Interviewer: The target is a GCN5 family acetyltransferase from Pseudomonadota, or possibly one domain of it: MLETKRLVLRQWENEDYPHFARMCADPEVMKYFPSTLSESESAQLADEIRADIDKNGWGFWAVELKATGEFIGFVGLNLQDGESGIPRVPLIEISWRIDRQFWHNGYATEAAEQALRYAFYVLGVDEVYSFSANINIPSQNVMKRLGMLNTRLDFNHPKLSDGHELQSHCLFRIEPTQVGHLF

The starting minibinder is: SEEEKEAQIEKMKKAVEEKLEELEKEPPSPKREELMEFLRELLKALEAGKPDEEIFQKVKEHLRKALKEGSPDAAFLAQLAGQSPQYEEIVARL

Designer: All structures and changes in binding described here are computed, and none is a measurement.

Interviewer: The first design is A66->L + Y87->W. In helix 3, A66 only grazes target P90, while Y87 in helix 4 rests against target Y118 and V122. What happens?

Designer: The pair is predicted to weaken binding. L66 finds no lasting contact, W87 keeps V122 but loses Y118, and binder L67 loses target L91. The larger side chains may fit less well, though I can't separate their effects. The starting design remains the parent.

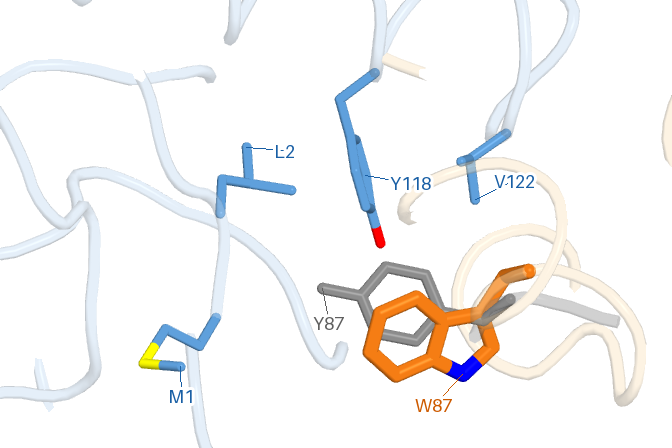
Y87->W beside target L2, Y118 and V122, with the old side chain gray, the new one orange and target residues blue. The close-ups each come from a single predicted structure, whose polar contacts are dashed; the text goes by what most predictions agree on, which may be fewer bonds.

Interviewer: What about L67->Y? This helix 3 leucine sits against target P90, L91 and V125.

Designer: It is far less likely to bind, by the model, which cannot place it reliably on the target. Those target residues form a nonpolar patch that may have no room for a rigid ring with a polar hydroxyl. Leucine stays.

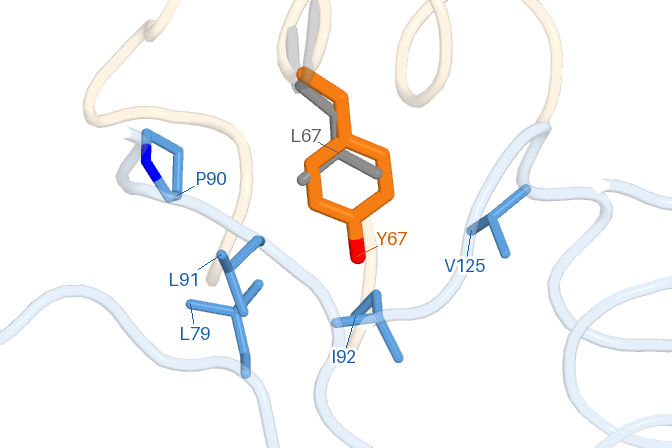
L67->Y laid onto the earlier design's pose, near target P90, L91 and V125.

Interviewer: Take R64->K + L67->V. Also in helix 3, R64 hydrogen-bonds to the backbone of target G124 and lies against G124 and D126.

Designer: That is predicted to be deleterious, so neither is kept. K64 and binder K68 form salt bridges with target D126, but the G124 hydrogen bond disappears, and V67 only brushes P90 and L91. Binder K60 and A75 also lose packing. The charge pairs apparently don't make up for a looser fit.

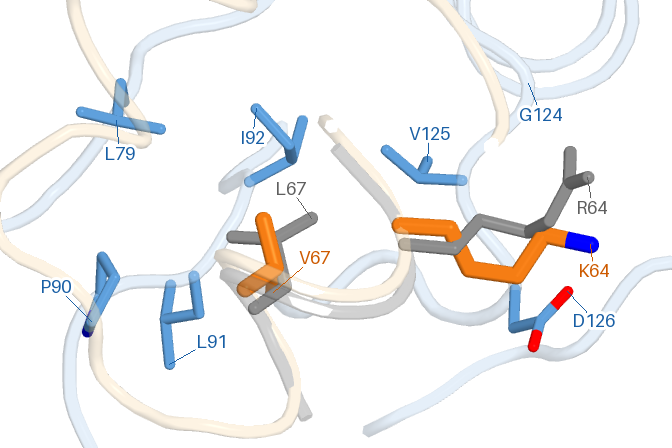
R64->K + L67->V with target P90, L91, G124, V125 and D126.

Interviewer: And K60->P? This helix 3 lysine hydrogen-bonds to the backbone of target Y121 and leans on L123 and G124.

Designer: Predicted binding falls sharply, with no dependable binding arrangement, and it is dropped. Proline cannot donate a hydrogen bond and tends to kink helices, so it may disturb the stretch that also presents binder L63, R64 and L67.

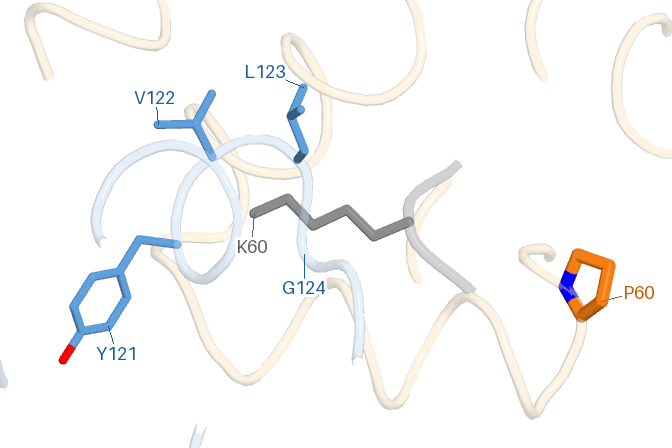
K60->P laid onto the earlier design's pose, beside target Y121 through G124.

Interviewer: How does R64->T + L67->I fare, replacing the arginine at target G124 and the leucine on the nonpolar patch?

Designer: The model makes it less likely to bind, and the parent stands. T64 keeps the G124 hydrogen bond but not the packing, while I67 merely skims target R88, P90, I92 and V125. Isoleucine branches closer to the backbone than leucine, which may spoil the fit, but the threonine could also be responsible.

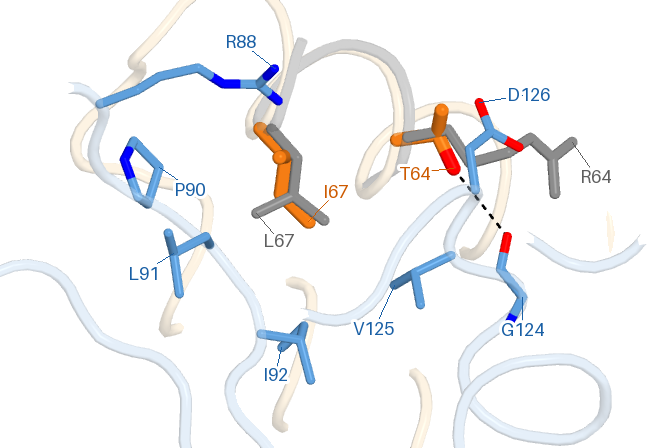
R64->T + L67->I with target R88, P90, I92, G124 and V125.

Interviewer: In helix 4, A78 touches target W58 and hydrogen-bonds to it through its own backbone. What does A78->G do?

Designer: It is predicted to be neutral and isn't carried forward. G78 loses the packing but keeps the hydrogen bond, which needs no side chain. The methyl group seems to add little.

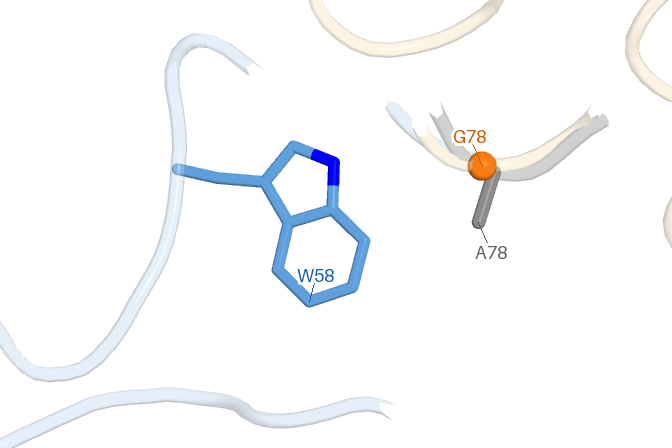
A78->G beside target W58.

Interviewer: Farther along helix 4, V91 meets target L2. What about V91->F?

Designer: Predicted binding is essentially unchanged, so valine stays. The ring keeps L2 and also reaches target Q114, R117, Y118 and V122. The contacts don't explain why that extra coverage brings no gain.

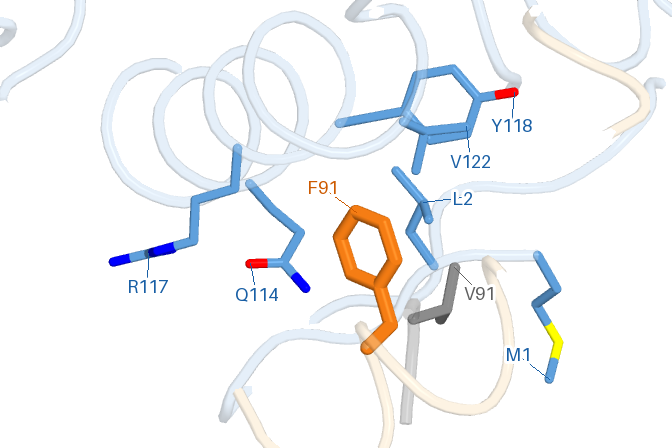
V91->F among target L2, Q114, R117, Y118 and V122.

Interviewer: Next is K60->R + Q86->E. K60 bonds to the target's Y121 backbone, and Q86 in helix 4 has no persistent partner.

Designer: Together they are predicted to strengthen binding, and this becomes the parent. R60 bonds to the backbone of target V122 instead, still resting on L123 and G124. E86 makes no regular contact, while binder Q83 gains a hydrogen bond to the target's N56 backbone. Arginine's broad donor group may suit the exposed carbonyls where that target helix ends, but neither substitution can take the credit alone.

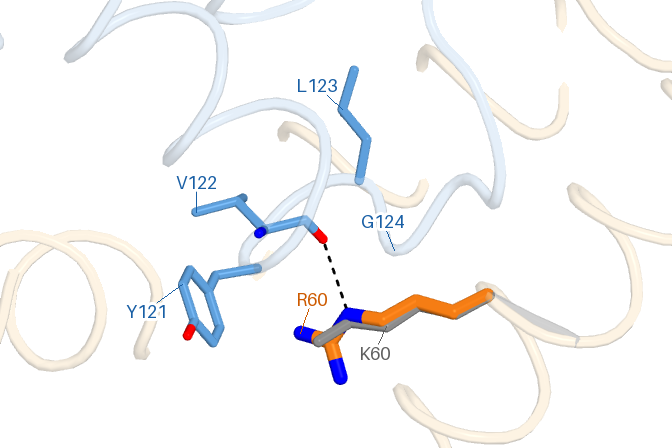
K60->R beside target Y121, V122, L123 and G124.

Interviewer: From that parent, consider K68->E + Y87->F. K68 in helix 3 hardly reaches target R88, and Y87 lies on Y118 and V122.

Designer: This is predicted to be strongly deleterious and is set aside. F87 keeps both partners and adds target L2, while E68 has no stable contact. Binder R64 loses target V125, and binder L94 loses Y121. A negative charge near target D126 might be unfavorable, or the tyrosine hydroxyl might matter, but the contacts don't account for so large a drop.

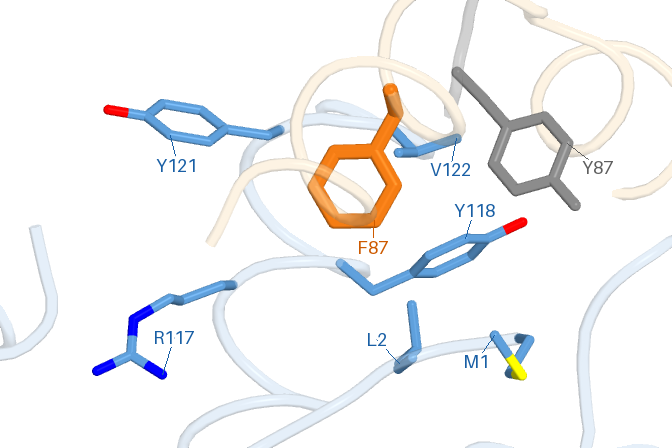
Y87->F near target L2, Y118 and V122.

Interviewer: What of L67->K? In this parent, L67 covers target P90, L91 and V125, and its backbone hydrogen-bonds to R88.

Designer: The prediction is much weaker binding, so leucine remains. K67 holds only V125, and binder R64 loses its contact with that residue. A charged tip is probably a poor match for a patch that favors shelter from water.

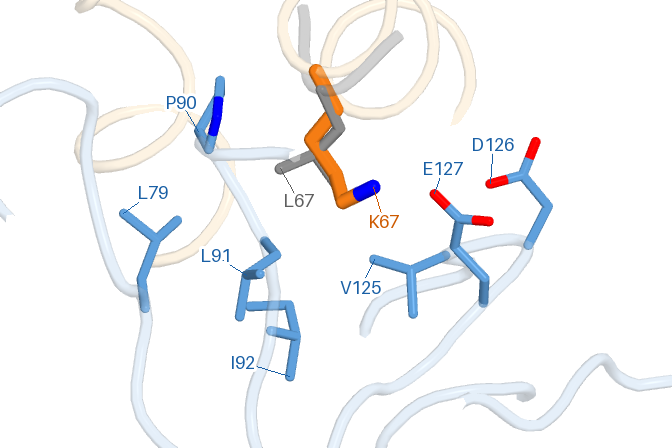
L67->K with target P90, L91, V125 and D126.

Interviewer: P85 in helix 4 has no consistent contact with the target. What does P85->G change?

Designer: It is more likely to bind, by the model, and becomes the parent. G85 only grazes target V122, but its neighbors adjust. Binder Q83 now bonds to target N56 backbone to backbone, replacing its earlier bond there, and E86 settles against G57. Binder K11 loses a hydrogen bond to target K55, and L94 leaves Y121. Removing proline's rigid ring may let this segment sit closer to the target's G57 loop.

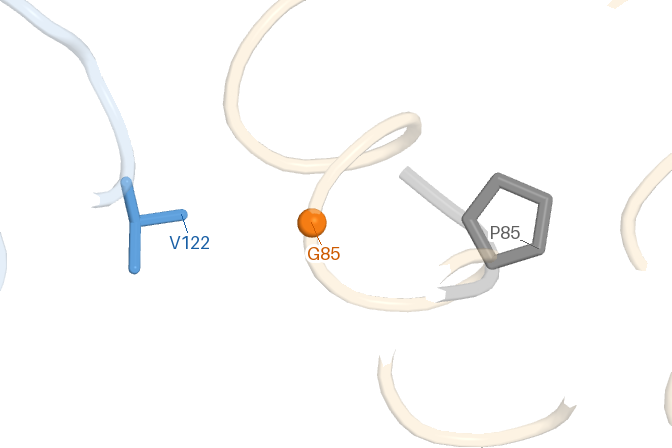
P85->G near target V122, with the old binder laid onto the new pose.

Interviewer: Now R60->Y + Q83->D. R60 bonds to the target's V122 backbone, and Q83 in helix 4 bonds to the backbones of K55 and N56.

Designer: Binding is predicted to weaken greatly, and no trustworthy complex emerges, so the parent is unchanged. Aspartate's side chain cannot donate a hydrogen bond to a carbonyl as glutamine's can, and tyrosine may be too bulky at position 60. Either could be the cause.

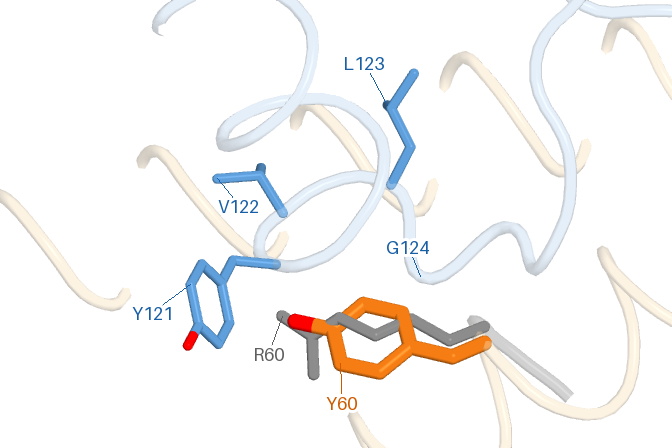
R60->Y beside target Y121 through G124.

Interviewer: How about L67->W, putting tryptophan where leucine meets target P90, L91 and V125?

Designer: The model rates it far less likely to bind, and it isn't kept. W67 retains those partners and adds target L79 and I92, and binder R64 gains a salt bridge with D126. However, binder L63 loses V125 and R64 stops packing on G124. The large ring may wedge helix 3 out of position. Given the other substitutions here, this patch seems to select for leucine's shape as well as nonpolar character.

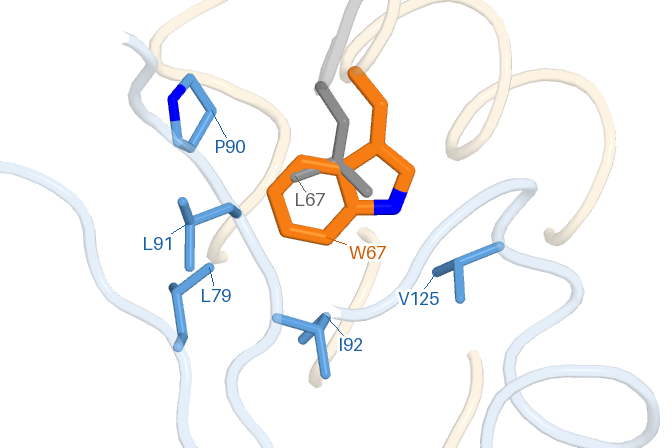
L67->W among target L79, P90, L91, I92 and V125.

Interviewer: And A78->G + E86->Q? A78 lies against target W58, and E86 against G57.

Designer: The predicted effect is neutral, leaving the parent in place. G78 again keeps its backbone bond to W58, and Q86 still touches G57. A negative charge at position 86 seems unnecessary in this setting.

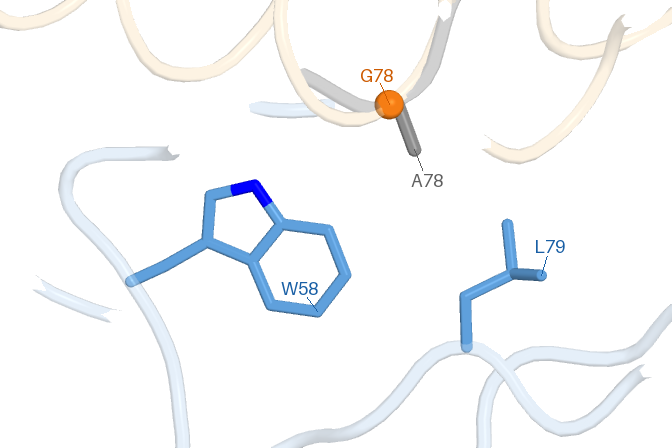
A78->G near target W58 and L79.

Interviewer: What happens with R60->S, replacing the arginine that bonds to target V122 and rests on L123 and G124?

Designer: It is about as likely to bind, by the model, so arginine stays. S60 hydrogen-bonds to the backbone of target L123, though its packing is gone and binder L63 loses L123. Lysine, arginine and serine all find backbone partners here, which suggests that a donor that fits matters more than length or charge.

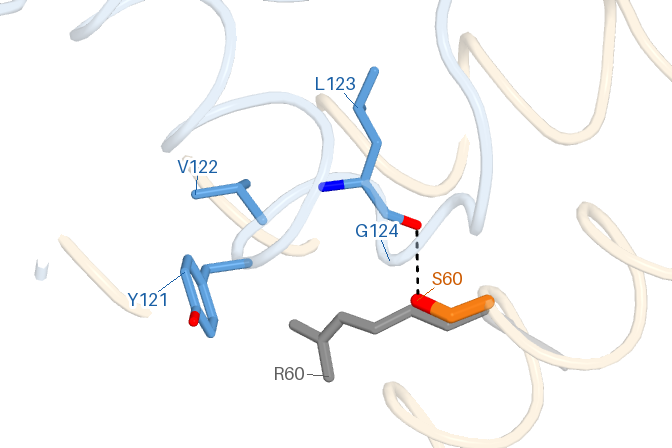
R60->S beside target V122, L123 and G124.

Interviewer: E86->R reverses the charge of the residue lying on target G57. What is the result?

Designer: That is predicted to be neutral and isn't adopted. R86 has no lasting target contact, so the G57 packing appears dispensable. This position seems to tolerate either charge.

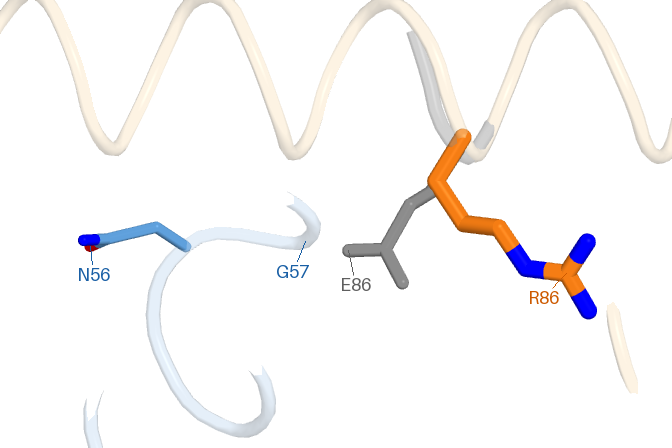
E86->R near target N56 and G57.

Interviewer: Which design comes out best overall?

Designer: The one carrying K60->R + P85->G + Q86->E. It is far more likely to bind than the start, by the model, and its interface is predicted with confidence. Its sequence is: SEEEKEAQIEKMKKAVEEKLEELEKEPPSPKREELMEFLRELLKALEAGKPDEEIFQKVREHLRKALKEGSPDAAFLAQLAGQSGEYEEIVARL

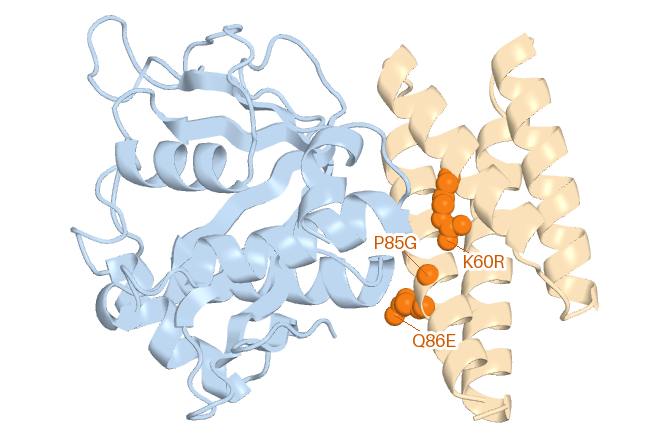
The whole final complex, with the target pale blue, the binder pale orange and side chains that differ from the start as orange spheres.

Interviewer: So what does this target want from a binder?

Designer: The predictions favor close nonpolar packing bordered by hydrogen bonds to the target's backbone. In helix 3, they favor leucine at 67 against target P90, L91 and V125, with L63 alongside on L123 and V125. Position 60 suits a donor such as arginine or serine, and arginine at 64 both bonds to and packs against target G124.

In helix 4, binder A74 and A81 rest on target P90 and L123, and the backbone at 78 bonds to W58. Binder Q79 and Q83 engage target K55 and N56, while K11 from helix 1 bonds to D54. Glycine is favored over proline at 85, and positions 78, 86 and 91 tolerate the changes tried.

The predictions argue against aromatic or charged residues at 67 and proline at 60. They also disfavor shortening 64 while putting valine or isoleucine at 67. Binder A66, K68, Q83 and Y87 are best left alone, although each was changed only as part of a pair. Extra contacts alone don't ensure stronger predicted binding, especially when they come at the expense of the packing along helix 3.